Interviewer: What is the target?

Designer: An IraD/Gp25-like domain-containing protein, possibly just one domain of it.

Interviewer: And the site?

Designer: A target helix running through T55, S58, I61, A65 and E69, and the strand beside it, from D76 to G85, followed by F86 in a loop. All structures and effects here come from computation, not experiment.

Interviewer: The target sequence is: MTYGISNLTSTALTKRNHIGQSVRDILTTPVGTRVKRREYGSYIYDLIDSPGNATGASQLIAATADAIERWEPRLDLQKVSVSVGFDGKAEVALSSHIKDDGEAVTYEIKVGAAS

The starting minibinder, 73 residues long, is: NLDGARWRANVLILVQGPGEPRPRVLVRRELIDPSLTFFEKVAFAERWIRREIARVPPRDLVSVNATIEPLPN

How do they meet?

Designer: The binder's third strand pairs with the target strand through backbone hydrogen bonds, while its first helix lies against the target helix. Each mutant is compared with the baseline, the best design so far.

Interviewer: Say we put V42→L and I53→M into the binder. Gain, loss, or no real change?

Designer: No real change is predicted, so neither is kept. On the binder helix, position 42 trades target A62 for D66, and position 53 trades target T55 for A54. Binder E46 loses its hydrogen bond to target S58. The longer side chains seem merely to redistribute contacts.

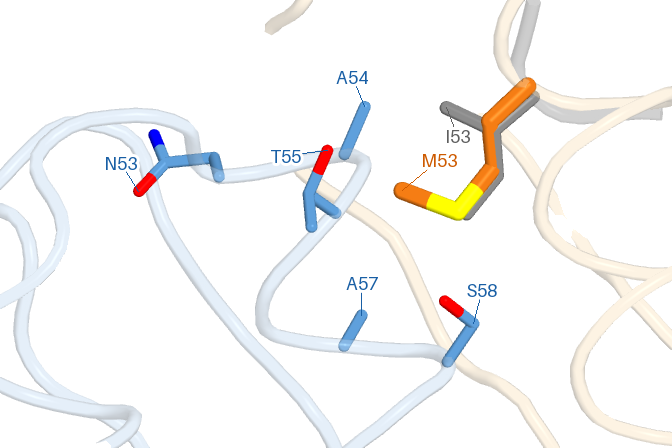
I53→M near target A54 and T55, with the old side chain gray, the new one orange and target residues blue. The close-ups each come from a single predicted structure, whose polar contacts are dashed; some don't hold up in repeat predictions, and the text doesn't count them.

Interviewer: Would P58→R make it bind any differently?

Designer: Essentially no, by prediction, and the baseline stays. This loop proline has no steady target contact, and arginine only grazes target P51 and G52.

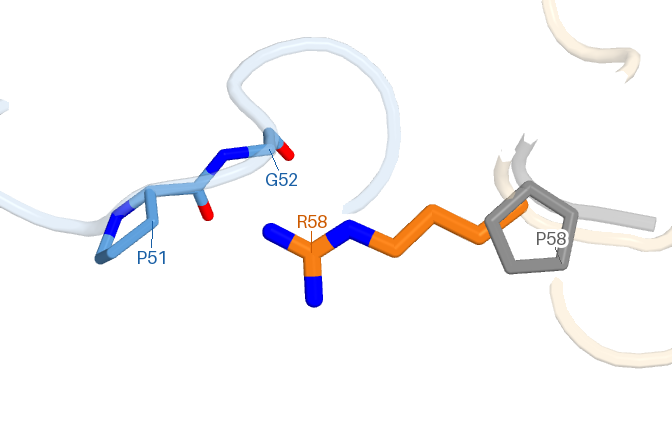
P58→R with target P51 and G52.

Interviewer: Should I expect N10→D to leave binding intact, or change it?

Designer: Expect a change for the better, and this becomes the baseline. Neither residue at this first-strand position steadily touches the target, so contacts don't explain the gain.

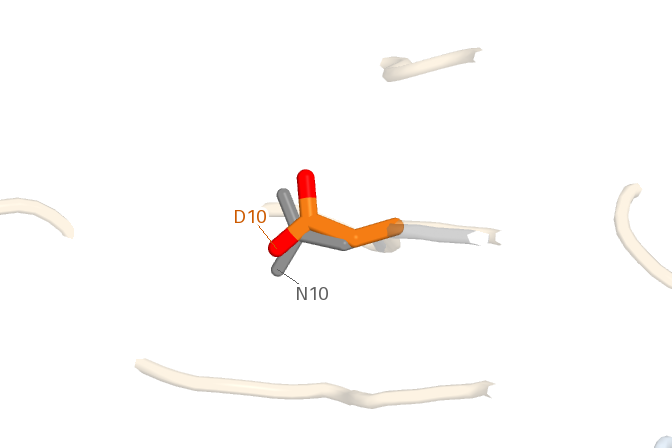
N10→D, with no target residue close enough to draw.

Interviewer: Do F38→L and E69→R make the binder less effective?

Designer: Yes, far less in the prediction, so both are dropped. In the baseline, binder F38 rests on target A65, E69 and L77, and the binder's own E69 forms a salt bridge with target K79. The mutant has no reliable pose. Losing the ring or placing arginine beside lysine could each contribute.

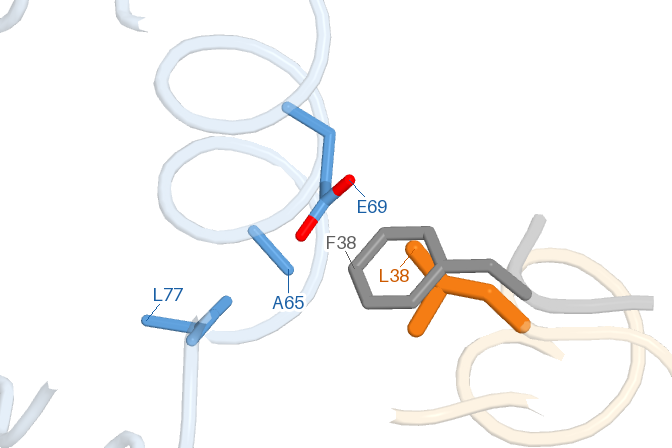
F38→L with target A65, E69 and L77.

Interviewer: Say we introduce N1→P, P58→R and A66→L. Gain, loss, or neither?

Designer: A predicted gain, and all three carry forward. P1 and R58 make no steady target contact. Position 66, on the pairing strand, keeps its backbone bond to target V82, and leucine now reaches target A57, S58 and I61. It plausibly fills space that alanine leaves open, though its effect isn't isolated.

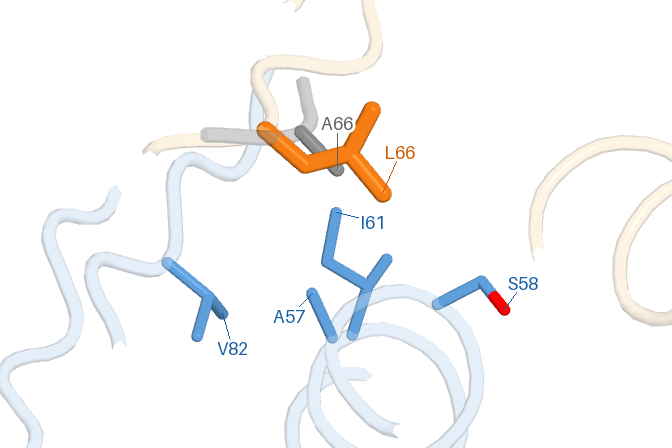
A66→L with target A57, S58, I61 and V82.

Interviewer: Would L2→P make any difference?

Designer: Yes, predicted binding is far weaker, with no dependable pose, and it is discarded. This loop leucine only brushes target I61 and A65, so proline's rigid backbone may matter more than the lost contact.

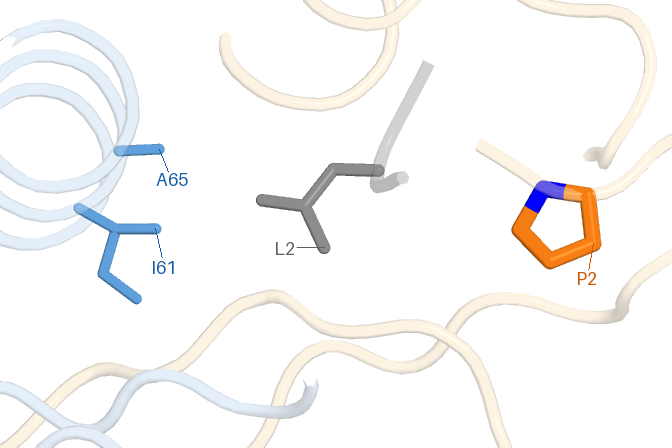
L2→P laid onto the earlier design's pose, with target I61 and A65.

Interviewer: Should L61→M leave binding intact?

Designer: No, it is predicted to be much worse, so leucine stays. Both side chains lie against target F86 from the loop before the pairing strand. The contacts don't explain the loss; perhaps leucine's branched shape fits better.

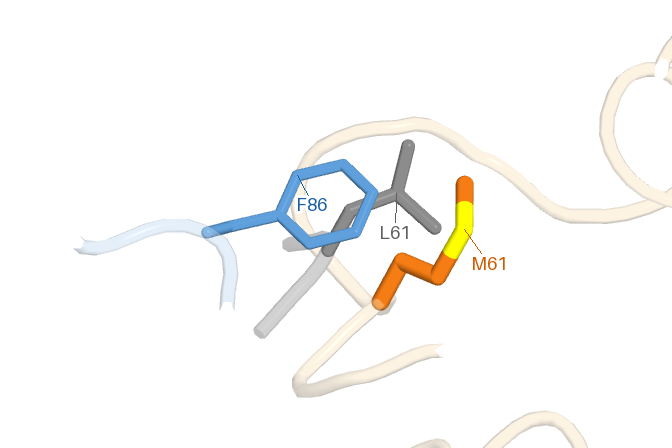
L61→M with target F86.

Interviewer: Do L61→V and P70→Y make it less effective?

Designer: Yes, far less as modelled, and neither is kept. The shorter valine loses target F86. At the strand's other end, proline skims target Q78, whereas tyrosine meets target I61 and bonds to V80 through its backbone. The pose is different, so those contacts aren't simple additions.

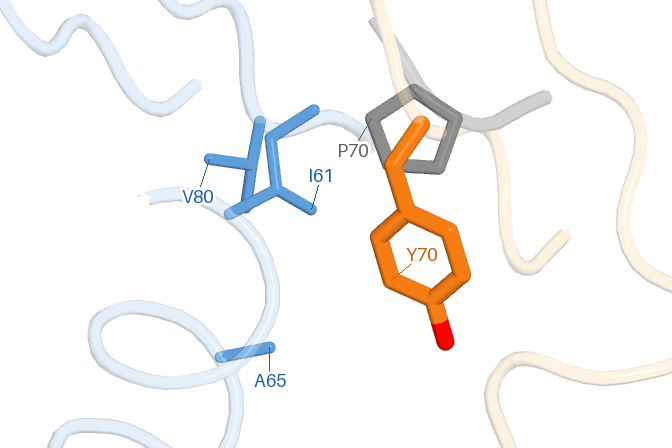
P70→Y with target I61, A65 and V80, the old binder laid onto the new pose.

Interviewer: Say we combine V42→A, L61→E and E69→K. Gain, loss, or neither?

Designer: A large predicted loss, leaving the baseline in place. Position 42 gives up target Q59 and its backbone bond to S58. Binder E61 still meets target F86 and binder K69 still meets target K79, but charge beside an aromatic ring and paired positive charges may both be unfavorable. Binder V62 also loses its backbone bond to F86.

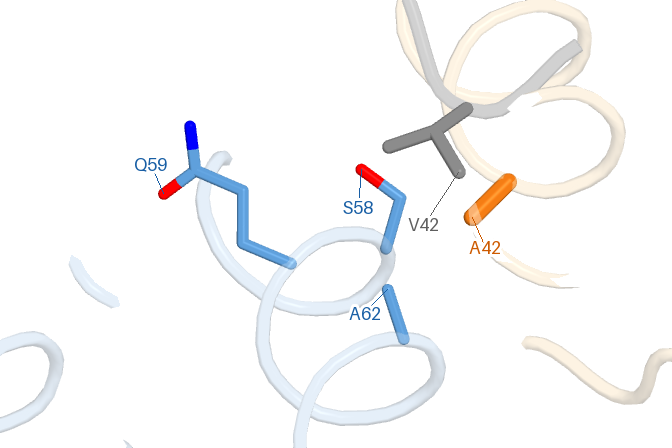
V42→A with target S58, Q59 and A62.

Interviewer: Would V64→I bind any differently?

Designer: Essentially no, in the model, so valine stays. Both touch target A54 and F86 and keep the backbone bond to V84. Each branches at the beta carbon, a shape that suits strands.

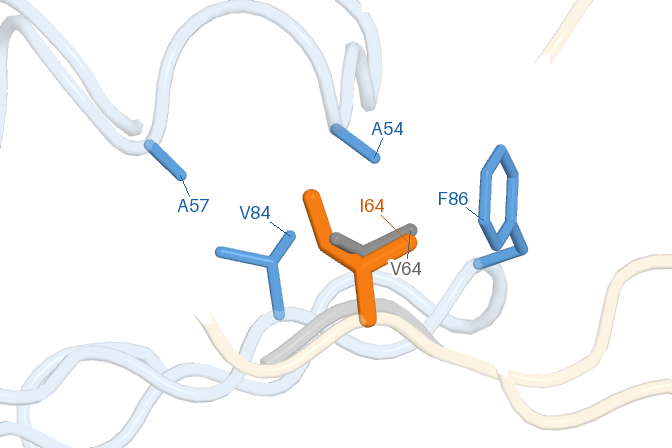
V64→I with target A54, A57, V84 and F86.

Interviewer: Should I expect N65→H and P70→R to change binding?

Designer: Yes, for the better by prediction, making a new baseline. Histidine stays against target S83 but loses asparagine's hydrogen bond. Arginine forms a salt bridge with target D76 and a backbone bond with Q78, which proline barely reaches. Unlike proline, it has a backbone NH to offer, so extended strand pairing may help, though the two changes share the credit.

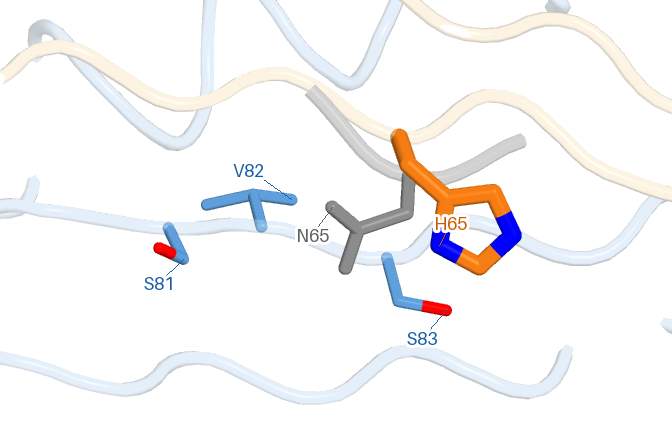
N65→H with target S81, V82 and S83.

Interviewer: Do F38→I and R50→L make it less effective?

Designer: Yes, far less in the computation, and both are dropped. Binder F38 covers target I61 and A65, while isoleucine hardly reaches A65. Position 50 touches target T55 either way. The missing ring is a plausible cause, but removing the charge could matter too.

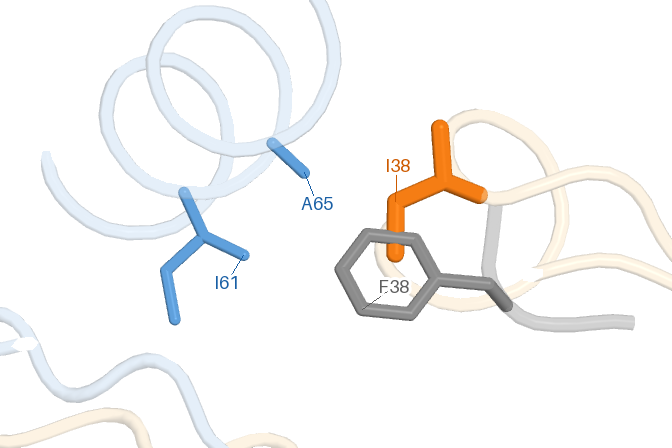
F38→I with target I61 and A65.

Interviewer: Say we make F38→I, L61→E and I68→N. Gain, loss, or neither?

Designer: A large computed loss, so none is kept. Position 38 again loses target I61, and glutamate sits against target F86. On the pairing strand, N68 keeps isoleucine's backbone bond to target V80, but puts a polar amide against target I61. Any of these could weaken hydrophobic packing.

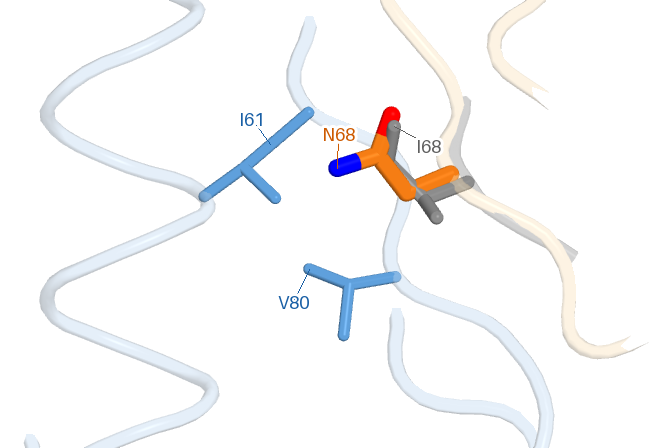
I68→N with target I61 and V80.

Interviewer: Would V64→L make any difference?

Designer: Yes, far weaker binding is predicted, and valine remains. The backbone bond to target V84 survives, but the side chain leaves target A57 and F86 for N53. Since isoleucine is tolerated on an earlier baseline, branching position seems to matter more than size.

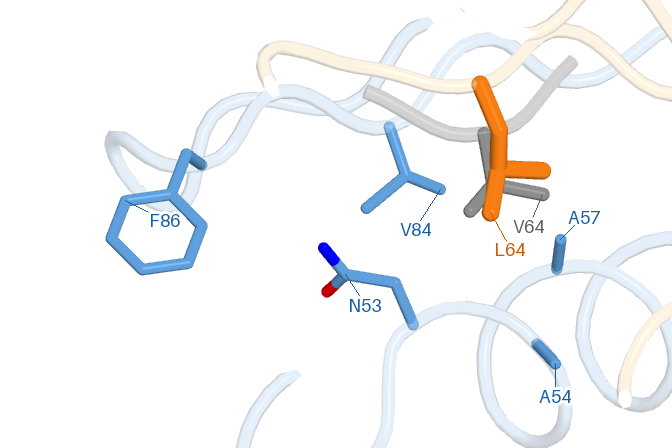
V64→L with target N53, A54, A57, V84 and F86.

Interviewer: Should L2→E and E69→Q leave binding intact?

Designer: Yes, about intact in the prediction, and the baseline holds. Position 2 loses target E69 and L77, while binder Q69 rests on target K79 as glutamate does. Neither that leucine nor that negative charge looks essential here.

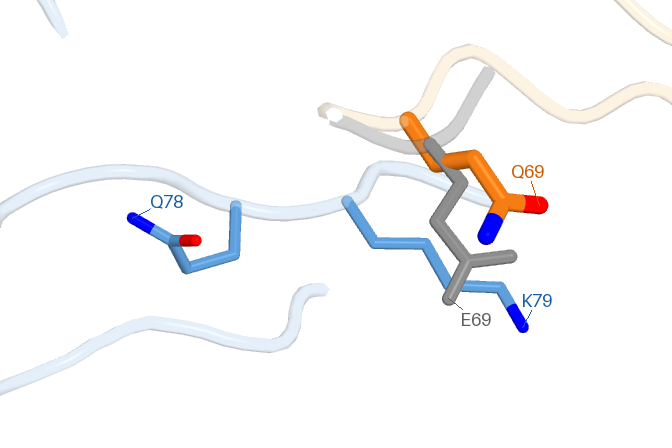
E69→Q with target Q78 and K79.

Interviewer: Do F38→S and E69→A make it less effective?

Designer: Yes, less effective as modelled, so neither carries forward. Serine abandons target I61 and A65 and only grazes target E69. Alanine still touches target K79. Lost aromatic packing is a likely contributor, though not isolated.

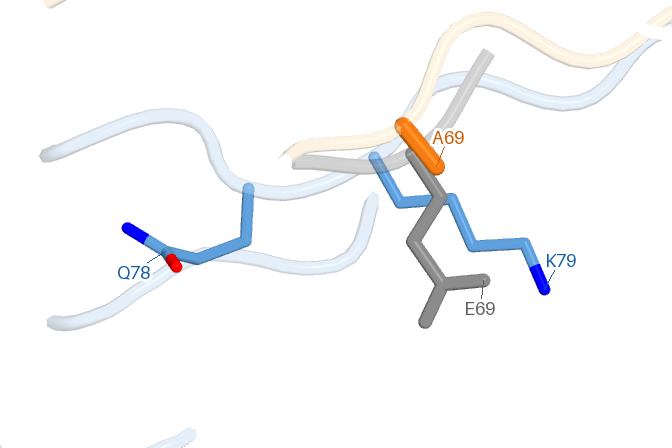
E69→A with target Q78 and K79.

Interviewer: Say we introduce L2→M, V64→T and H65→N. Gain, loss, or neither?

Designer: A large predicted loss, and the baseline stands. Methionine loses target E69 and L77. Threonine keeps the backbone bond to target V84 but loses A57 and F86, suggesting that branching without hydrophobicity is insufficient. Asparagine hydrogen-bonds to target V82 and S83, yet binder V62 loses its bond to F86.

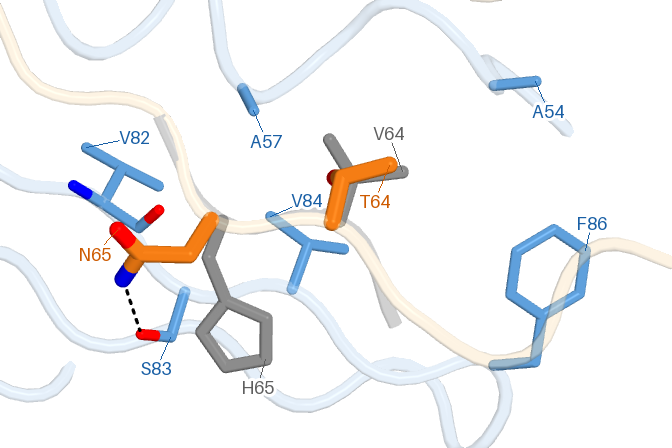
V64→T and H65→N with target A54, A57, S83, V84 and F86.

Interviewer: Would I49→K, R50→T and L61→Y bind any differently?

Designer: Yes, far more weakly by prediction, so all are dropped. Position 49 barely reaches the target either way, and threonine loses target T55. Tyrosine touches target F86, but binder V62 loses its backbone bond there, perhaps because the larger ring disturbs the strand's start.

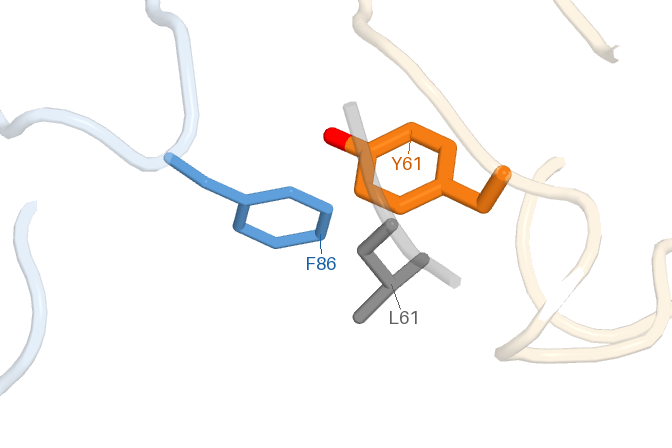
L61→Y with target F86.

Interviewer: Which design is best overall?

Designer: The one carrying N1→P, N10→D, P58→R, N65→H, A66→L and P70→R. It is predicted to bind far better than the start, with a confidently modelled interface.

Its sequence is: PLDGARWRADVLILVQGPGEPRPRVLVRRELIDPSLTFFEKVAFAERWIRREIARVPRRDLVSVHLTIERLPN

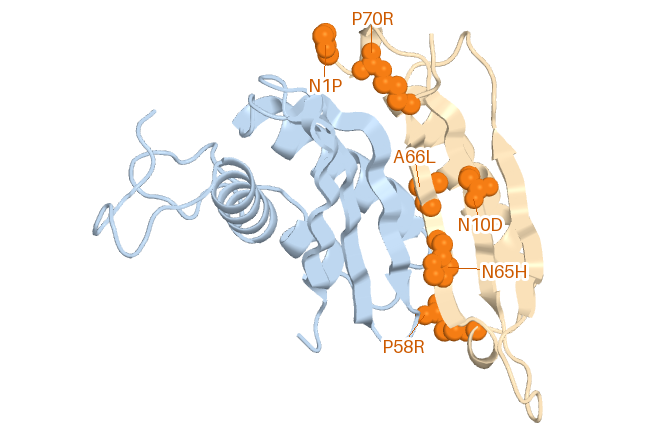
The final complex, with the target pale blue, the binder pale orange and side chains that differ from the start as orange spheres.

Interviewer: So what does this target want from a binder?

Designer: The predictions favor a strand spanning binder positions 62 to 70, paired with the target backbone from F86 to Q78. Its hydrophobic side chains face the target helix: valine or isoleucine at 64, leucine at 66 and isoleucine at 68. They also favor leucine at 61 against target F86, phenylalanine at 38 over target I61 and A65, and arginine at 70 beside target D76, accompanied by histidine at 65. Aspartate at 10 helps without steady contact.

The clearest things to avoid are proline at 2, methionine at 61 and leucine at 64. Smaller residues at 38, other replacements at 61, polar residues at 64 or 68 and positive charge at binder 69 also look unfavorable, but that evidence comes only from combined changes.